A phenylalanine in a loop of the target, an SRPBCC family protein from Bacteroidota, stood out at the binding site: it met the starting nanobody's framework, outside the usual binding loops (CDRs). Nothing here was measured; all structures and binding effects were computational predictions.

Target sequence: MAEFVSEVKTVPHSDADIYTVLSDLNNLELAKDKIPQNMVKDLSFDQDSCTVTVDPVGKIRFVVVERDPNKTIKFQAEQLPFDVTMWIQLKSSADDETKMKLTIKADLNPFLKPMVSKPLQAGLDKVAESLSALPYADILNKGRIEEYQ

Starting nanobody: EVQLVESGGGLVQPGGSLTLSCAASGFTLSTRVSAWYRQAPGKKRELVAGILSDGSTGYMDSVKGRFTISRDNAKNSVYLQMNSLRAEDTAVYYCATAKGLLDLLKEQKGLVLWGQGTLVTVSS

Folding the sequences together gives this model.
């Protein structure tokens, strides 16, 4: 079982605010343009899933399988010949400051491990950077405005 | 006509070397994932080595350090250099290709193109 851990990101928002945004994956459309397009294409989201095509690997769908409010969102990759699990982990460090870390665990055989490990680590760090830079306040405010309409 | 044709198999002594070739016709290999599989008598077909469109390679532990996969885009061909051959390497070797790594690994029917195979016998 191979493990990949992103750099820890300090996000200037509360764990509750970050969790509220990240627990509805539709909000990740706002991070879409910040992800390198030469590595990722056909990116789509719904509330509970993300589908992406990564050349030359293929099409991968991640589905949320566990939500632990303000702490963790757990994803499972579907229909792969090996198990891949991903977590977004939040830990409050101050009233409006949260540490965020992403983890992937993958059951990579010796054939896959040398081919995918480096791009997996790099991609995980890039996703962590993109999620840390989301406009959380704007997303939360837009949601409140649409709720009253 | 779209096909893969393997060649280069034969009888070789233990410790010997052999180069397998896989030529593609009717399509281009350079944008695809390609791999060598093998099937020994009475066993299921198994992955041996693979090469991604970006040139990245992977090997199963049983052949790592002894086998080398390569691709020549100008000749539209994939190769398997087999060194330090052992009796357990005796098998029919198949070339396979797909657009994506996951299609190949799942051996997805209709998405993976297979060659007819070439026999490698390692025997005294």
């Amino acid at each position: 079982m191979a493990e990949f851990v992103s750099e820890v990101k300090t996000v200037p928002h509360s764990d509750a605010d970050i969790y509220t945004v990240l627990s509805d994956l539709n909000n990740l459309e706002l991070a879409k343009d910040k992800i390198p397009q030469n590595m990722v294409k056909d990116l789509s989201f719904d509330q509970d899933s993300c589908t992406v095509t990564v050349d030359p690997v293929g099409k991968i769908r991640f589905v949320v399988v566990e939500r632990d409010p303000n702490k963790t969102i757990k994803f499972q990759a579907e229909q792969l010949p090996f198990d891949v699990t991903m977590w977004i982990q939040l830990k409050s460090s101050a009233d409006d400051e949260t540490k965020m870390k992403l983890t992937i665990k993958a059951d990579l055989n010796p054939f896959l491990k040398p081919m995918v490990s480096k791009p997996l680590q790099a991609g995980l760090d890039k996703v962590a950077e993109s999620l840390s830079a989301l406009p959380y306040a704007d997303i939360l405010n837009k949601g409140r405005i649409e709720e009253y309409q | 006509e779209v096909q893969l044709v393997e060649s280069g198999g034969g009888l070789v002594q233990p410790g010997g070397s052999l180069t397998l070739s896989c030529a593609a016709s009717g399509f281009t290999l350079s944008t695809r994932v390609s791999a060598w599989y093998r099937q020994a008598p009475g066993k299921k077909r198994e992955l041996v080595a693979g090469i991604l469109s970006d040139g990245s390679t992977g090997y199963m532990d049983s052949v790592k350090g002894r086998f080398t996969i390569s691709r020549d885009n100008a000749k539209n061909s994939v190769y398997l250099q087999m060194n330090s051959l052992r009796a357990e390497d005796t098998a029919v070797y198949y070339c396979a290709t797909a657009k994506g790594l996951l299609d190949l690994l799942k051996e997805q029917k209709g998405l993976v193109l297979w060659g007819q195979g070439t026999l490698v016998t390692v025997s005294s």

That phenylalanine was F111, numbering sequentially along each chain rather than by an antibody scheme. Binder L47 and M60 rested against it, D61 lay against target P110, and L52 in CDR2 bridged target P56 and M115. In CDR3, L101 made backbone hydrogen bonds with target P56 and V57, and L102 with V57. L102 also covered target G58, L80 and P81, L105 met P81, and K106 hydrogen-bonded to the backbone of target Q79.

## Variant 1: S53V, S56Y

With S53V and S56Y swapped into CDR2, the nanobody ended up a weaker predicted binder than the starting design. The serines had only grazed target P56 and M115, respectively. No reliable pose emerged with the larger, more hydrophobic residues, so contacts could not explain the loss.

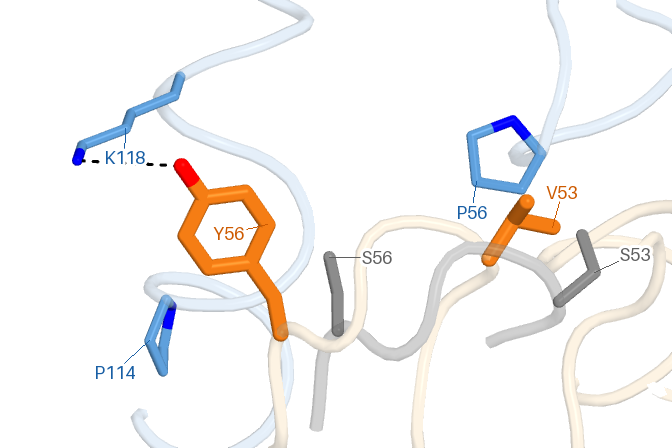
Binder S56Y and S53V are shown with target P56, P114 and K118, with old side chains gray, new ones orange and target residues blue. In every panel, a dashed line is a polar contact in that particular model; the discussion ignores those that don't recur across predictions.

## Variant 2: G50Y, T57A

For G50Y and T57A in CDR2, predicted binding was far lower. Binder G50 had lightly touched target F111 and M115, and T57 had brushed M115. The variant could not be placed with confidence; possibly a tyrosine ring needed more room than the glycine position offered.

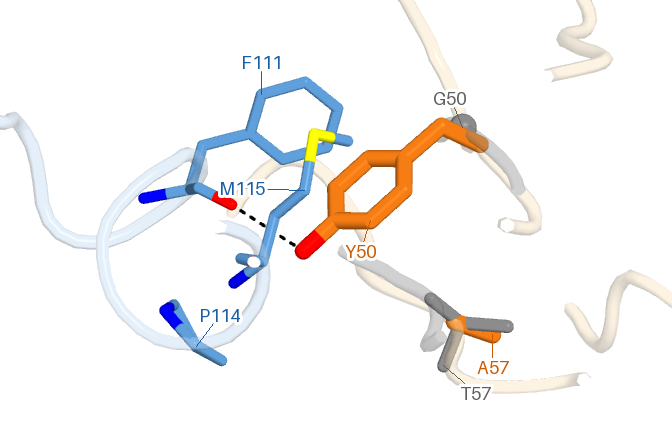
Binder G50Y and T57A are shown with target F111, P114 and M115.

## Variant 3: T57V, G58L

T57V and G58L sent predicted binding steeply downward. Both CDR2 positions had skimmed target M115, and binder G58 also F111. Although those neighbours were hydrophobic, greasier side chains gave no dependable pose, perhaps because the loop needed glycine's small size or flexibility.

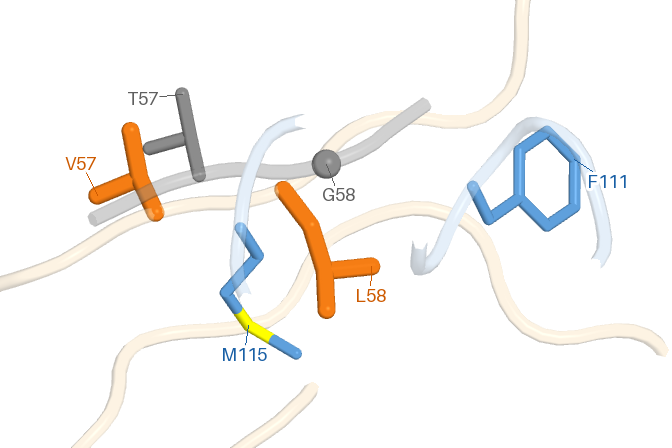
Binder G58L and T57V appear with target F111 and M115.

## Variant 4: G50Y, Y59H

Swapping in G50Y and Y59H made a much weaker predicted binder. Y59 in CDR2 had made slight contact with target P110 and F111, and the new pose was uncertain. Two large losses sharing G50Y cast suspicion on that replacement, though it was never tried alone.

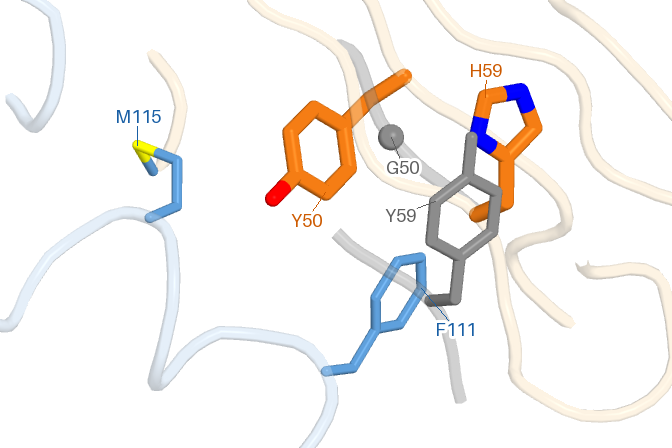
Binder G50Y and Y59H appear with target F111 and M115.

## Variant 5: G58V, K99M

For G58V in CDR2 and K99M in CDR3, computed binding was far lower. Binder G58 had sat at the edge of target F111 and M115, and K99 had just reached target P56. No trustworthy pose resulted. As in variant 3, losing the glycine was a plausible but unisolated cause.

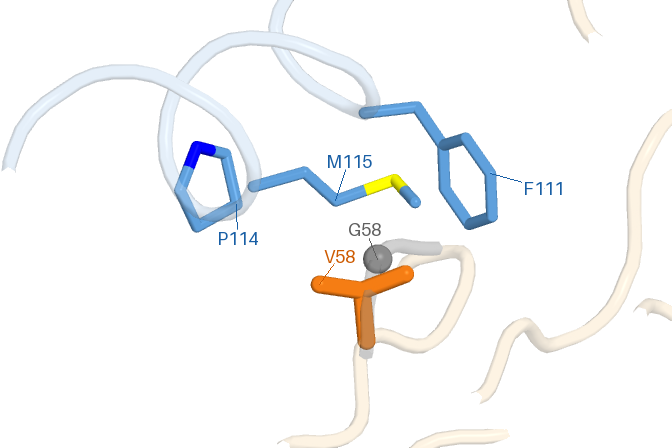
Binder G58V is drawn with target F111, P114 and M115.

## Variant 6: T31N, G100Y

T31N and G100Y moved predicted binding sharply upward. In CDR3, G100 had scarcely touched target P56 and V57, whereas Y100 lay across target T53, P56, V57 and G58, a stretch whose small residues could accommodate a flat ring. Position 31 in CDR1 had no lasting target contact before or after. The added packing was therefore the likelier explanation, and both replacements were carried forward in the running best.

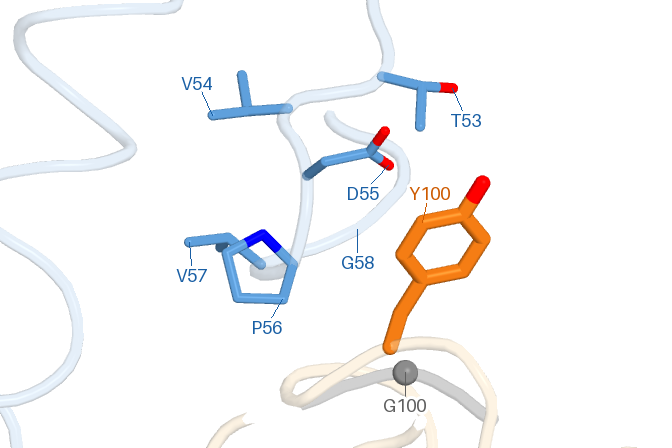
Binder G100Y is drawn with the target stretch from T53 to G58.

## Variant 7: G50I, G58W

With G50I and G58W swapped in, the nanobody was predicted to bind more weakly than the running best. Where the CDR2 glycines had made glancing contact, I50 pressed on target M115 and W58 on F111 and M115. However, binder L101 lost its packing against target V57, suggesting that bulk in CDR2 disturbed the seating of CDR3.

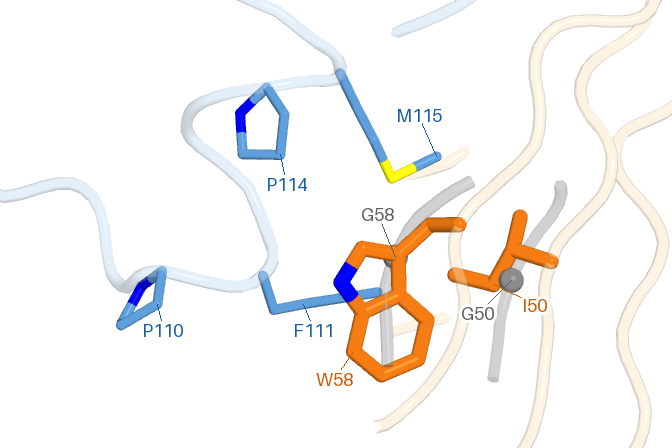
Binder G58W and G50I are shown with target P110, F111, P114 and M115.

## Variant 8: Y100V, L102K

For Y100V and L102K, modelled binding was lower. V100 kept target P56 and G58 but lost T53 and V57. K102 retained the backbone bond to target V57 and the contact with L80, and added a hydrogen bond to the K59 backbone, while binder K106 gained target P81. These gains apparently did not repay the packing that leucine had supplied against target V57, G58 and F82.

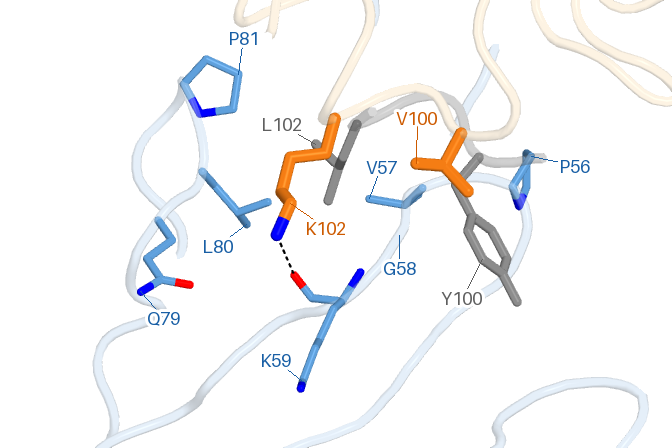
Binder L102K and Y100V are shown with target P56, V57, G58, K59 and L80.

## Variant 9: S56L, L101H

With S56L and L101H, the predicted direction of binding was downward. L56 remained marginal, brushing only target P114. H101 kept its backbone bonds and added packing against target P56, and other CDR3 residues gained target D55, I60 and P81. But binder L52 left target P56, and K106 lost its bond to target Q79. Those losses, or a polar ring in hydrophobic surroundings, may have outweighed the gains.

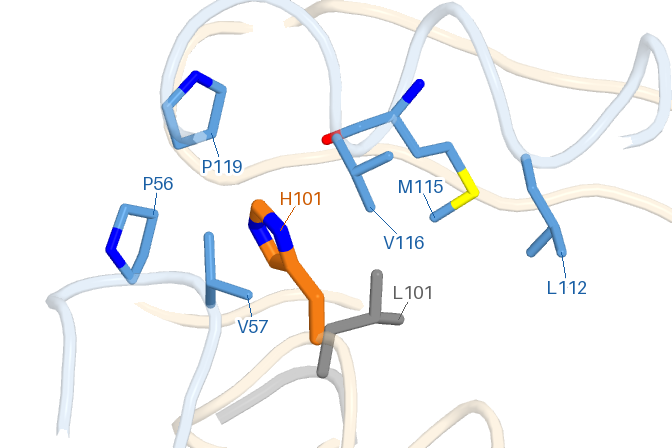
Binder L101H appears with target P56, V57, L112, M115 and V116.

## Variant 10: Y100V, L102I

Swapping in Y100V and L102I left predicted binding much like that of the running best, which was retained. V100 packed only against target G58. I102 lost target F82 but held V57, G58, L80 and the backbone bond. Since variant 8 also carried Y100V, the comparison favored a hydrophobic side chain over lysine at 102.

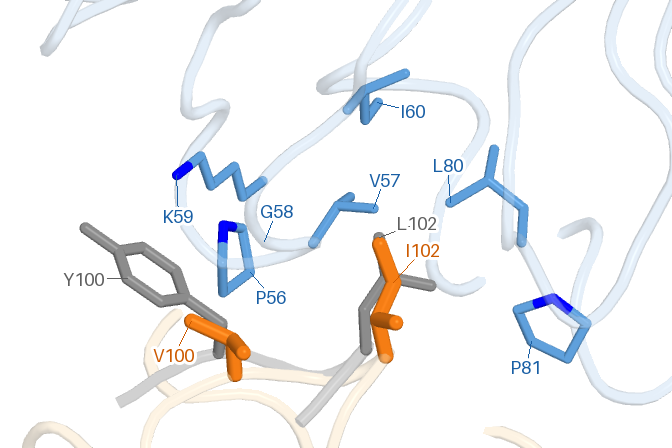
Binder L102I and Y100V appear with target V57, G58, I60 and L80.

## Variant 11: S53N, Y100N

For S53N and Y100N, predicted binding was about steady, and neither was kept. Binder position 53 still only grazed target P56. N100 lay against target V57 and G58 without the tyrosine's packing on T53 and P56, suggesting that an aromatic ring was not essential there.

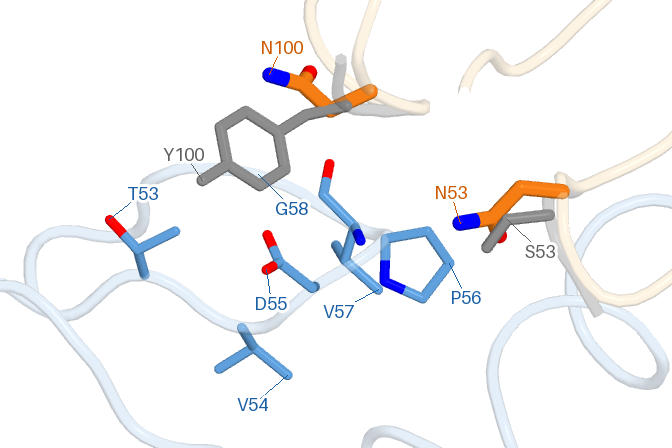
Binder Y100N and S53N are drawn with target T53 through G58.

## Variant 12: L101F, K106R

L101F and K106R moved computed binding in no clear direction, so the running best stood. F101 kept the backbone bonds while its side chain traded target V57 for L112, M115 and V116, plausibly an even hydrophobic exchange. R106 preserved the bond to target Q79, and binder K99 came near the similarly positive target K41.

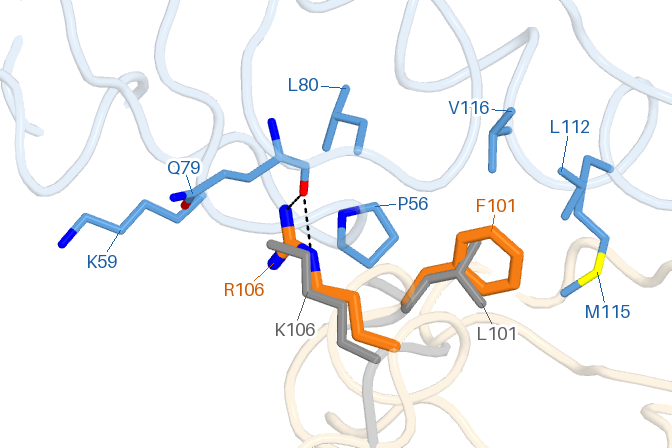
Binder L101F and K106R are drawn with target P56, Q79, L112, M115 and V116.

## Variant 13: Y100I, L102F

With Y100I and L102F swapped in, the nanobody ended up a weaker predicted binder. I100 only skimmed the stretch that tyrosine had covered. F102 kept leucine's contacts and added target I60, but binder L101 lost its backbone bond to target V57. Either replacement might have shifted the loop out of alignment.

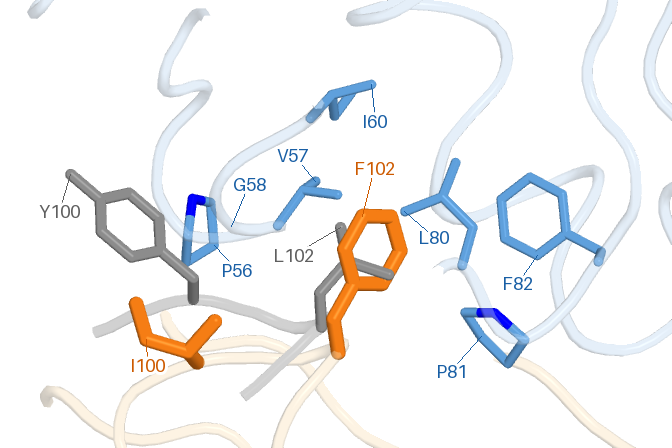
Binder L102F and Y100I are shown with target V57, G58, I60, L80 and F82.

## Variant 14: S56T, Q108R

For S56T and Q108R, predicted binding was higher, and both entered the running best. The contacts did not explain why. T56, like serine, only brushed target P114 and M115, and position 108 in CDR3 had no persistent target contact in either form. Binder K99 also approached target K41, ordinarily an unfavorable pairing of charges.

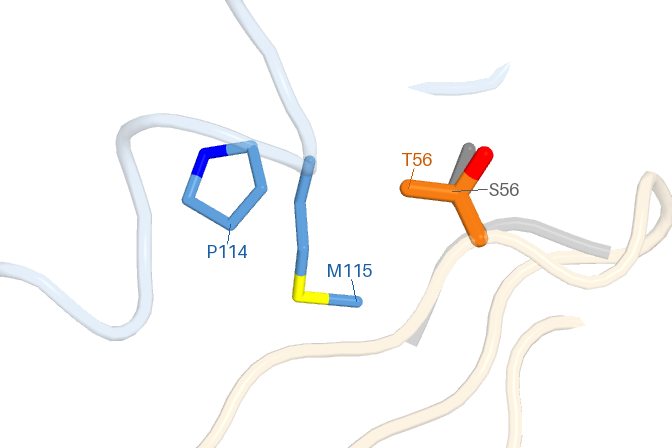
Binder S56T is shown with target P114 and M115.

## Variant 15: K99E, L105P

K99E and L105P took predicted binding downward. E99 removed the like-charge pairing with target K41 but formed no salt bridge. P105 gave up leucine's hold on target P81 for a faint touch on L112. Binder L102 lost target G58 and L80, although L101 gained L112. Proline's constrained backbone may have reshaped CDR3.

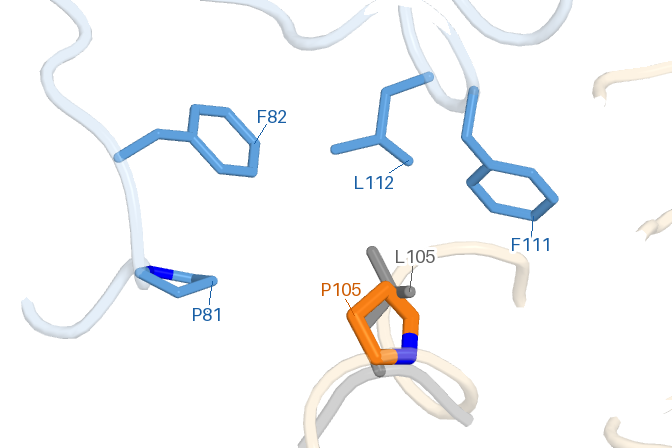
Binder L105P appears with target P81, F82, F111 and L112.

## Variant 16: L101K, L102Y

Swapping in L101K and L102Y produced a far weaker predicted binder in a different pose. Between them, the leucines had covered target V57, G58, L80 to F82, F111 and M115. K101 instead hydrogen-bonded to target N141, K142 and G143, while Y102 lay against T20, L140 and Y148. A charge and a larger polar ring probably suited the original hydrophobic site poorly.

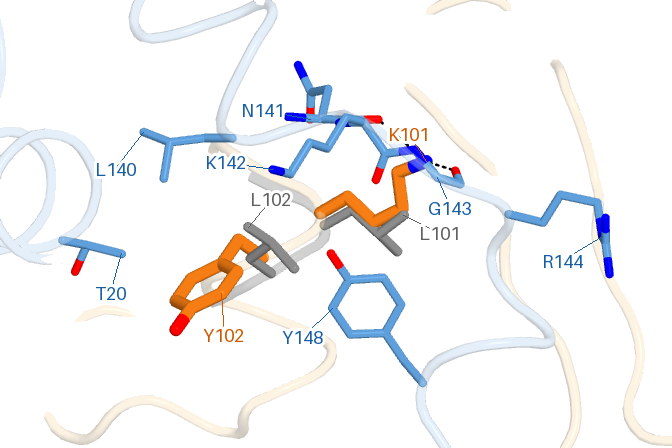
Binder L101K and L102Y appear with target T20, L140 to R144 and Y148, with the old binder laid onto the new pose.

## The resulting design

The overall best was variant 14, carrying T31N, S56T, G100Y and Q108R. Its predicted binding was far better than the start's, with moderate confidence in the interface. That model also showed hydrogen bonds from binder Y100 to target K41 and between the backbones of binder Y59 and target F111.

Final sequence: EVQLVESGGGLVQPGGSLTLSCAASGFTLSNRVSAWYRQAPGKKRELVAGILSDGTTGYMDSVKGRFTISRDNAKNSVYLQMNSLRAEDTAVYYCATAKYLLDLLKERKGLVLWGQGTLVTVSS

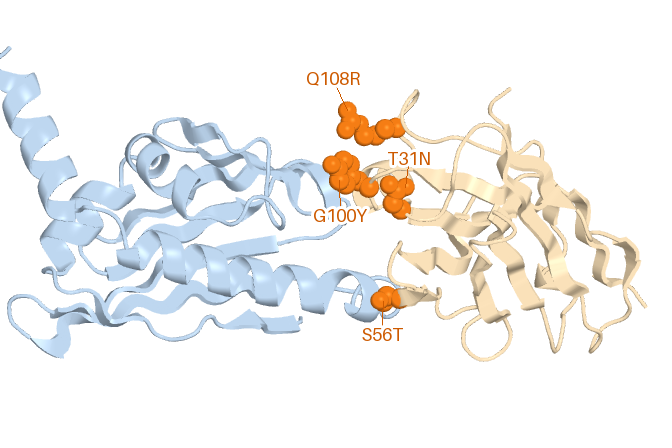
The whole final complex is shown with the target pale blue, the binder pale orange and side chains that differ from the start as orange spheres.

## What the target wanted

The predictions favored a CDR3 whose backbone at 101 and 102 paired with target P56 and V57, with hydrophobic side chains at both positions. Leucine served at each, and variants with F101 or I102 held level. Tyrosine at 100 accompanied the largest gain, though valine and asparagine were tolerated in some combinations. The favored designs also kept L105 against target P81, lysine or arginine at 106 reaching target Q79, and hydrophobic L47, M60 and L52 around target F111 and M115.

The predictions disfavored variants that enlarged binder G50 or G58, put lysine at 101 or 102, histidine at 101, an aromatic ring at 102 or proline at 105. Because replacements came in pairs, most individual effects remained inferences. Overall, extra contacts did not improve predicted binding when the existing CDR3 packing or hydrogen bonds were lost in exchange.